The target was a YlxR domain-containing protein from Microbacteriaceae.

Target sequence: MVPVRTCVACRERAARTELLRVVVHEDRLVVDDRAVLPGRGAWVHPTVHCLDRAVTRGFLLRALRVSGKPDISPLENRLKKLMDN

Starting nanobody, numbered sequentially along the chain: EVQLVESGGGLVQPGRSLTLSCAASGFDVYYSSMGWYRQAPGKQRELVAAISLIIIEYADSVKGRFTISRDNAKNSIYLQMNSLRPEDTALYYCARTVDDEDGEEKTYWGQGTQVTVSS

In silico complex, binder last:
Amino acid sequence: MVPVRTCVACRERAARTELLRVVVHEDRLVVDDRAVLPGRGAWVHPTVHCLDRAVTRGFLLRALRVSGKPDISPLENRLKKLMDN
Amino acid sequence: EVQLVESGGGLVQPGRSLTLSCAASGFDVYYSSMGWYRQAPGKQRELVAAISLIIIEYADSVKGRFTISRDNAKNSIYLQMNSLRPEDTALYYCARTVDDEDGEEKTYWGQGTQVTVSS
Repeated sequence: MVPVRTCVACRERAARTELLRVVVHEDRLVVDDRAVLPGRGAWVHPTVHCLDRAVTRGFLLRALRVSGKPDISPLENRLKKLMDN
Repeated sequence: EVQLVESGGGLVQPGRSLTLSCAASGFDVYYSSMGWYRQAPGKQRELVAAISLIIIEYADSVKGRFTISRDNAKNSIYLQMNSLRPEDTALYYCARTVDDEDGEEKTYWGQGTQVTVSS
């Protein structure tokens, strides 16, 4: 049985296997593909629309309780790969 | 406090160019969904261009003529308007869009800068 999570960007429920877990790790926004990194996580659909909105509409940093400016390069790189598909 | 201050509007002849600027404070434009909107007399406010982290969108009527850009060091966005036409005459607004915890969209507007294109 696969747990259900809510995408922070579109607010739709989906199976956990359909979503990416994003965490702050070493002051970076990283995609925790194996869901093994410690700390607060946020779940987002693996689409350009949801990931970009999660950052720019305030969902992601708010869900992760981040008040600073973490390095978003890992997440931005994932976005660029999705656009190239 | 979120503040958006537009500048760069004016009276120009058709075919000429104009650059609008929007200086932001109270948030970082890099982490934000930003846009330019315009409202002509007697018409509804319409989206002209939007910029987010890596997505840029344009209204069909301005594609190829207008370019939105961002300068993170100056915490500003710009609208380069080329090949201006009389139908581009409008009050141009800078906007920031966010969603709250309830999923309600909130839009912050500047005061607007007037662009008038006429001979």

All structures and binding effects described here were predicted by computation, and none was measured.

The first variant, I54L in CDR2, was about as likely to bind as the starting design, by the model. Like isoleucine, leucine lay against the target's Leu79 and Met83 and made a backbone hydrogen bond to its Asp52. It exchanged contact with target Val48 for Lys80, apparently an even trade, and the starting design remained the baseline.

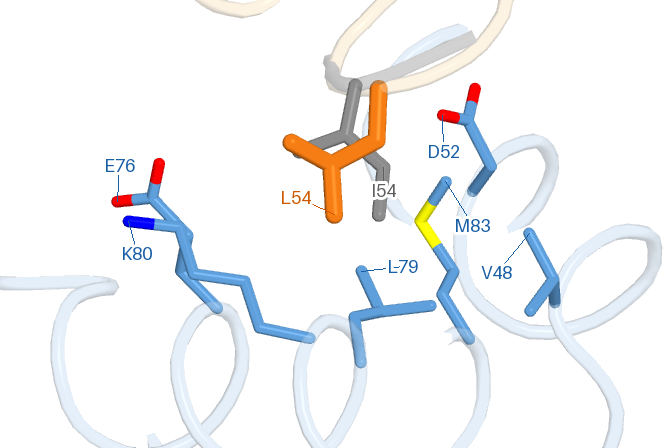
I54L, with the old side chain in gray, the new one in orange, and target Val48, Asp52, Leu79, Lys80 and Met83 in blue. In every panel, a dashed line is a polar contact in that particular model; the text follows the consensus of the predictions, so the two can differ.

Y30V, in CDR1, left the predicted chance of binding much the same. Tyr30 had rested on target Ile72 and hydrogen-bonded to Glu76, whereas valine only grazed Val55, Thr56 and Ile72. The tyrosine's contacts therefore seemed dispensable, though the baseline kept it.

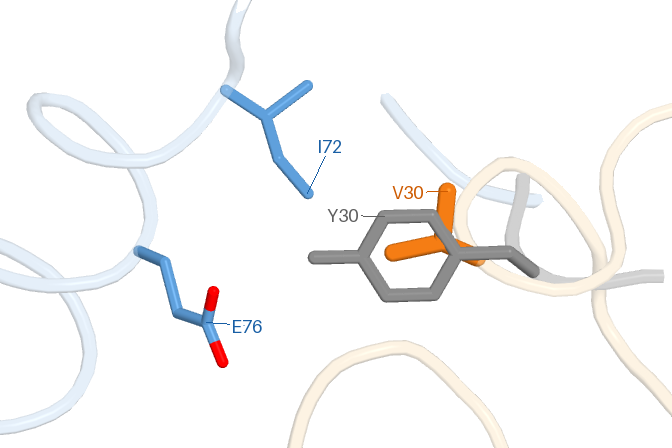
Y30V beside target Ile72 and Glu76.

With S32K+D100L, the model judged binding far less likely. Ser32 in CDR1 had lightly touched target Thr56, and the backbone of Asp100 in CDR3 had hydrogen-bonded to target Arg62. The variant could not be placed reliably on the target, so its contacts were unknown, and neither change could be blamed alone.

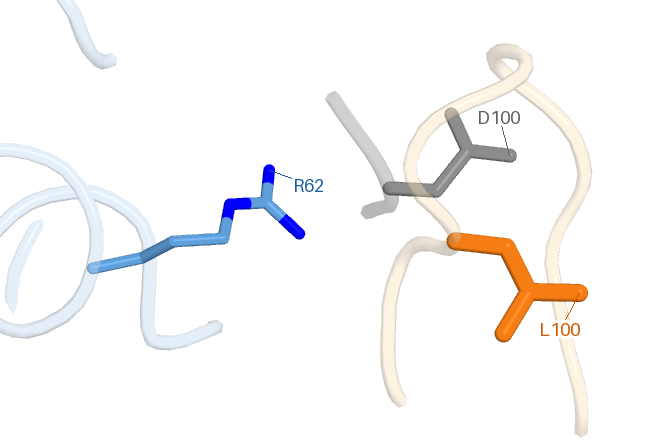
D100L near target Arg62.

I54V made the nanobody more likely to bind, by the model, and became the baseline. Valine gave up target Val48 but kept Leu79, Met83 and the backbone bond to Asp52, while the binder's neighboring Leu53 gained contact with target Glu76. The shorter side chain may have let the loop settle more comfortably against these helices.

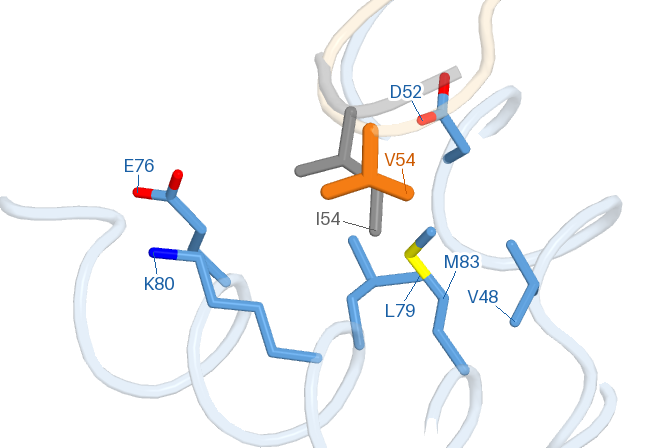
I54V among target Val48, Asp52, Glu76, Leu79 and Met83.

The CDR3 change G103P gave a variant predicted to be much less likely to bind. Gly103 had only skimmed target Arg11, and with proline there was no dependable arrangement of the complex. Proline restricts the backbone where glycine allows unusual angles, so the loop may have lost a shape it needed.

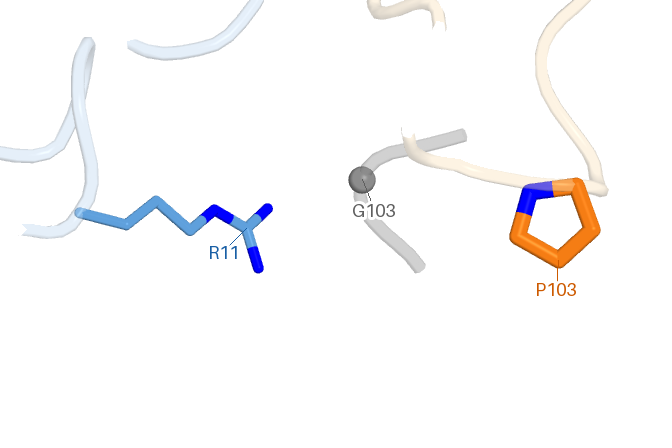
G103P laid onto the earlier design's pose, near target Arg11.

S32T lowered the modelled likelihood of binding. Threonine, like serine, made only marginal contact with target Thr56, and the binder's Ser33 actually gained a hydrogen bond to that residue. The contacts did not explain the decline, and Ser32 stayed.

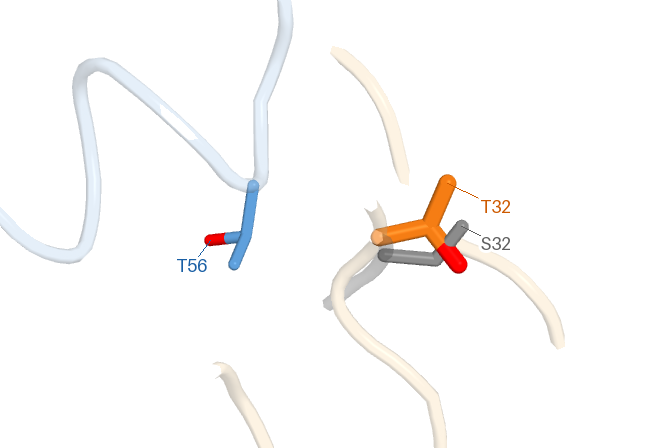
S32T next to target Thr56.

After I55L in CDR2, binding was predicted to be about as likely as before. Both isomers leaned against target Val48 and Asp52, suggesting that the exact branching mattered little here. The baseline retained Ile55.

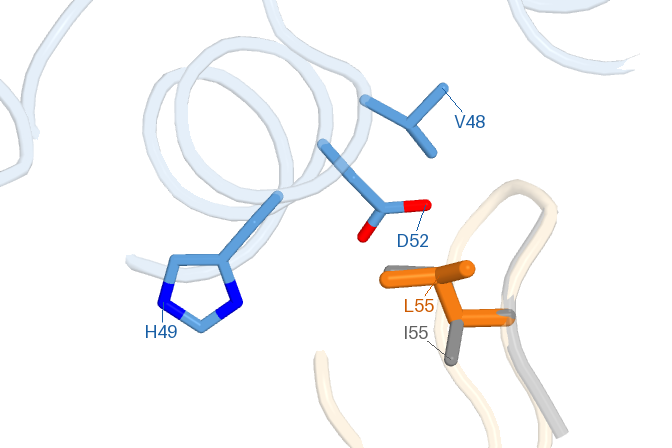
I55L with target Val48, His49 and Asp52.

D99N, in CDR3, raised the computed likelihood of binding and was carried forward. A salt bridge to target Arg57 became a neutral hydrogen bond, while the backbone bonds to Arg57 and Arg62 and the contact with Phe59 survived. An amide costs less than a carboxylate to withdraw from water, which may have outweighed the lost charge attraction beside an aromatic ring.

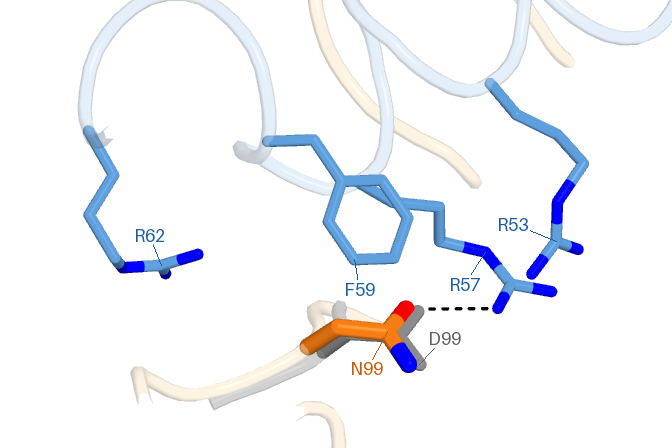
D99N amid target Arg53, Arg57, Phe59 and Arg62.

The L53G variant was far less likely to bind, according to the model. Leu53 in CDR2 had nestled against the target's hydrophobic Val55, Ile72 and Leu79, and glycine preserved only the backbone bond to target Asp52. Uncovering that patch, perhaps with added looseness in the loop, probably accounted for the loss.

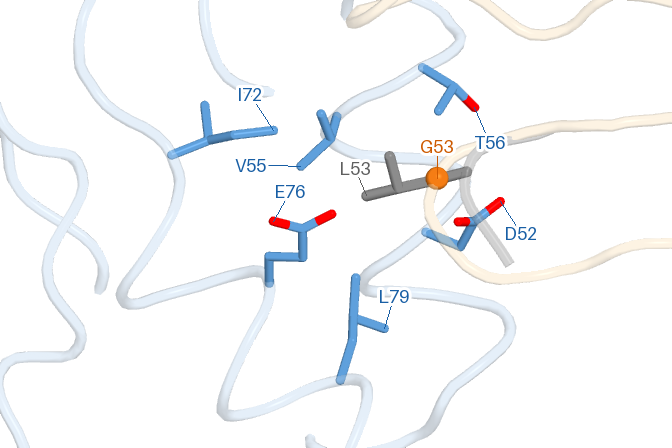
L53G facing target Asp52, Val55, Ile72, Glu76 and Leu79.

V54A made no appreciable difference to the predicted odds of binding. Alanine still reached target Leu79 and Met83 and held the backbone bond to Asp52. Taken with the leucine and valine variants, this suggested that position 54 needed little bulk. Val54 remained in the baseline.

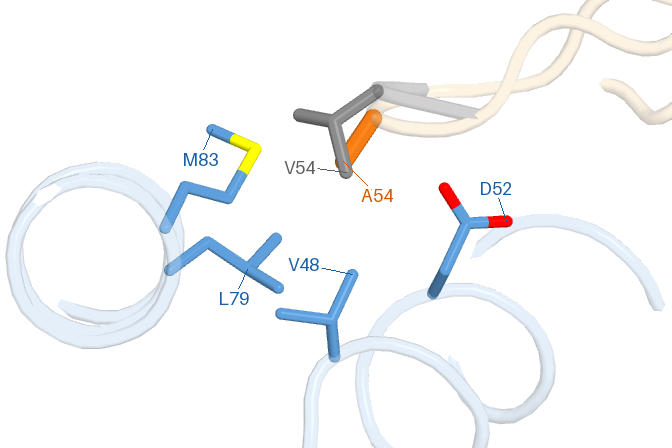
V54A near target Val48, Asp52, Leu79 and Met83.

For V98Q in CDR3, the model put the chance of binding roughly level with the baseline. Valine had scarcely met target Arg57, whereas glutamine lay against it and hydrogen-bonded to the backbone of Thr56. The new bond may only have repaid the cost of shedding water, and the change was not kept.

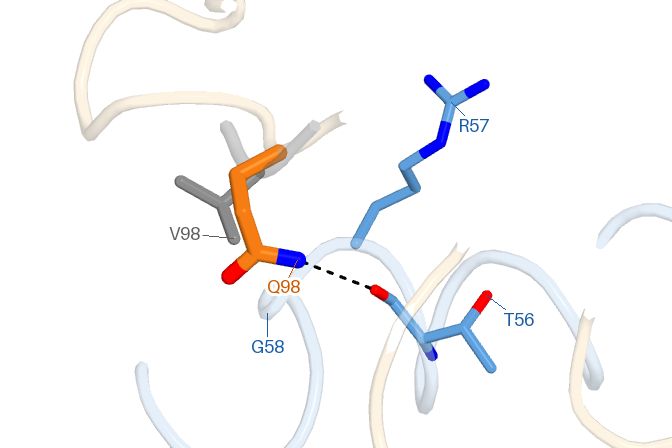
V98Q alongside target Thr56, Arg57 and Gly58.

I55Q+N99Q left the nanobody much less likely to bind in the prediction. Gln55 still touched target Val48 but lost both the side-chain contact and the backbone bond that Ile55 by then made with Asp52. Gln99 kept its backbone bonds and its contact with target Phe59, but lost the side-chain hydrogen bond to Arg57. Either loss could have mattered, since neither change was tried alone.

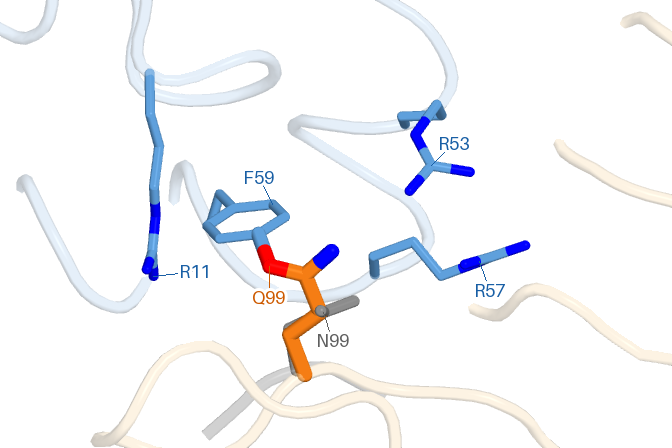
N99Q with target Arg11, Arg53, Arg57 and Phe59.

S33W+S52G was more likely to bind, by the model, and became the baseline. Trp33 in CDR1 kept the backbone-to-backbone bond with target Thr56 and, in place of serine's hydrogen bond to Arg57, lay against both residues. In CDR2, Gly52 gave up serine's hydrogen bond to target Asp52 and most of its contact with Thr56. The broad indole may have covered more surface while glycine made room for it, but their contributions were not separated.

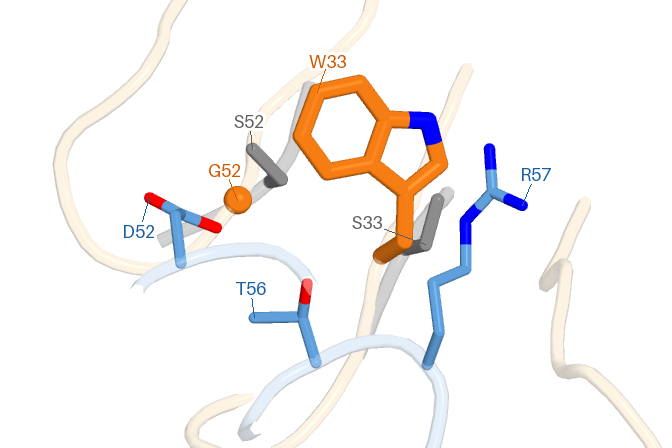
S33W+S52G opposite target Asp52, Thr56 and Arg57.

G52R sharply reduced the predicted likelihood of binding. Where glycine had hardly reached the target, arginine pressed against its Asp52 and Thr56 and formed a salt bridge with the aspartate. However, the binder's Leu53 and Val54 lost their backbone bonds to that same aspartate. Val54 picked up target Lys80, and Ile55 moved from target Val48 to Met83. The long side chain appeared to displace the loop, at a cost the salt bridge could not cover.

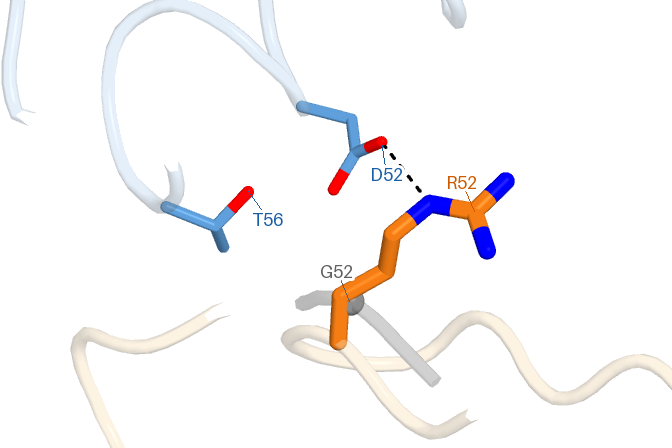
G52R on the binder, with target Asp52 and Thr56.

With G52D, binding was also far less likely in the model. The new aspartate hydrogen-bonded to target Thr56 but brought its negative charge close to the target's own Asp52, and the binder's Trp33 no longer rested on Thr56. Repulsion plausibly contributed, although the poor showing of both charges pointed to crowding as a shared problem.

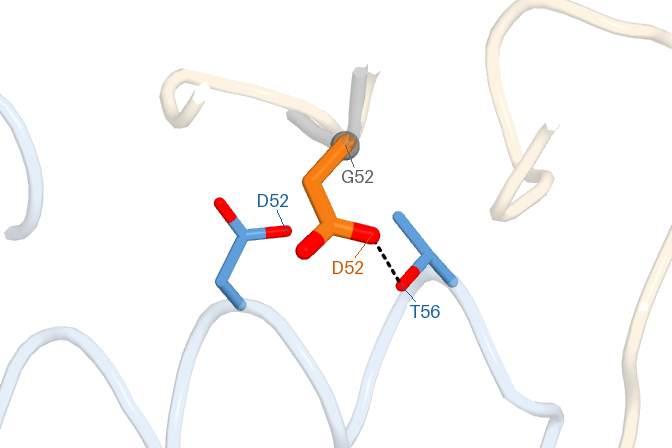
G52D on the binder, beside target Asp52 and Thr56.

The model rated S32R+L53F much less likely to bind than the baseline. Phe53 met the same target residues as leucine, namely Val55, Ile72, Glu76 and Leu79, and kept the backbone bond to Asp52. Arg32 merely brushed target Val55 and Thr56. These contacts offered no clear explanation, though either larger side chain might have fitted poorly.

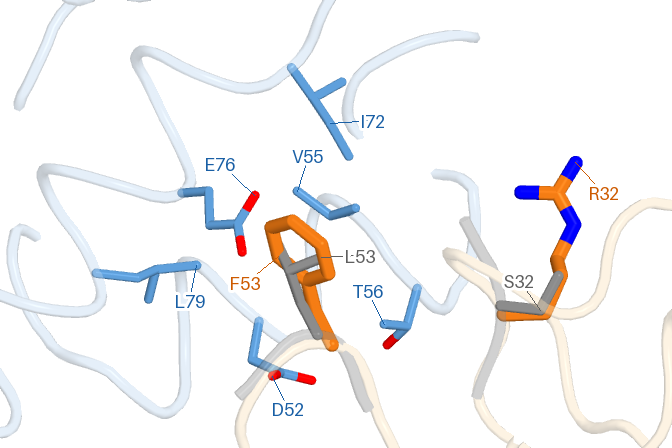
S32R+L53F among target Asp52, Val55, Thr56, Ile72, Glu76 and Leu79.

Y31Q+V98A made predicted binding less likely. Tyr31 in CDR1 had lain against target Lys69 and Ile72 and hydrogen-bonded to the backbone of Pro70, but glutamine retained only Ile72. Ala98, like valine, hardly engaged target Arg57, and elsewhere the binder's Val54 lost target Leu79. The missing tyrosine contacts were a plausible cause, though the paired changes left that unproven.

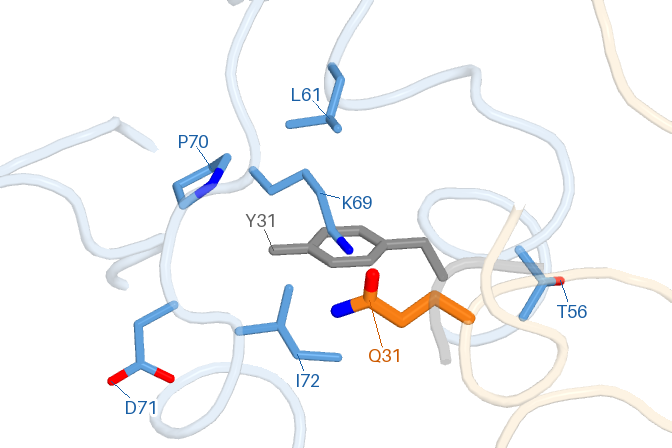
Y31Q near target Lys69, Pro70 and Ile72.

G52E+E105L was far less likely to bind, by the model. The changes put an acid where Gly52 had sat near target Asp52, and removed the CDR3 glutamate that had formed a salt bridge with target Arg57. No trustworthy placement emerged, so crowding, repulsion and the missing salt bridge remained only possible causes.

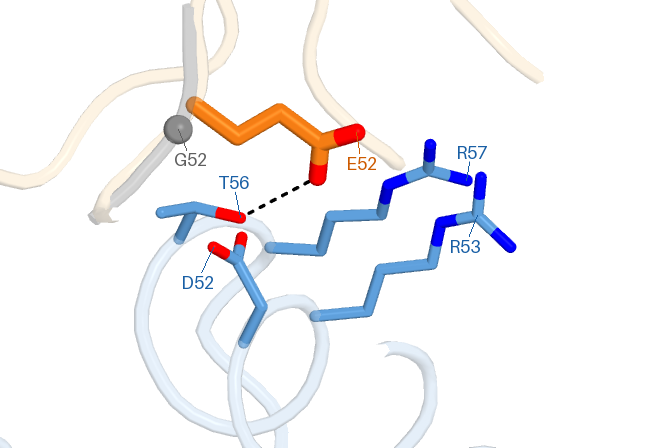
G52E on the binder, with target Asp52, Arg53, Thr56 and Arg57.

The best design overall carried S33W+S52G+I54V+D99N. By the model it was far more likely to bind than the starting nanobody, and its interface was predicted with moderate confidence.

Final sequence: EVQLVESGGGLVQPGRSLTLSCAASGFDVYYSWMGWYRQAPGKQRELVAAIGLVIIEYADSVKGRFTISRDNAKNSIYLQMNSLRPEDTALYYCARTVNDEDGEEKTYWGQGTQVTVSS

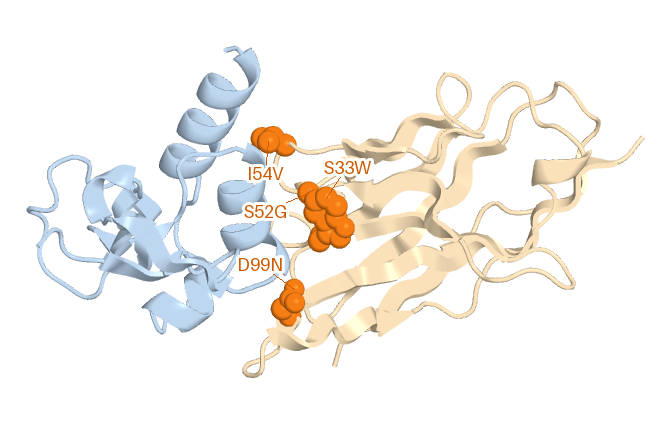
The whole final complex, with the target in pale blue, the binder in pale orange and the side chains that differ from the start as orange spheres.

Against this target, the predictions favored a CDR2 whose backbone at positions 53 to 55 hydrogen-bonded to the target's Asp52, with aliphatic side chains covering the helices around it. That meant leucine at 53 for target Val55, Ile72 and Leu79, a small valine or alanine at 54 for Leu79 and Met83, and isoleucine or leucine at 55 for Val48. Around target Thr56 and Arg57, they favored the binder's Trp33 together with Gly52, and asparagine over aspartate at 99. The binder's Thr97 and Glu105 also met Arg57, while its Asp28 and Tyr31 met target Lys69, although none of these four was tested alone. Positions 30 and 98 appeared more forgiving.

The predictions argued against stripping the side chain from the binder's position 53, placing a bulky or charged residue at 52, enlarging Ser32, or putting proline at 103. An added salt bridge or hydrogen bond did not by itself improve modelled binding, and close fit with the backbone bonds intact seemed to count for more.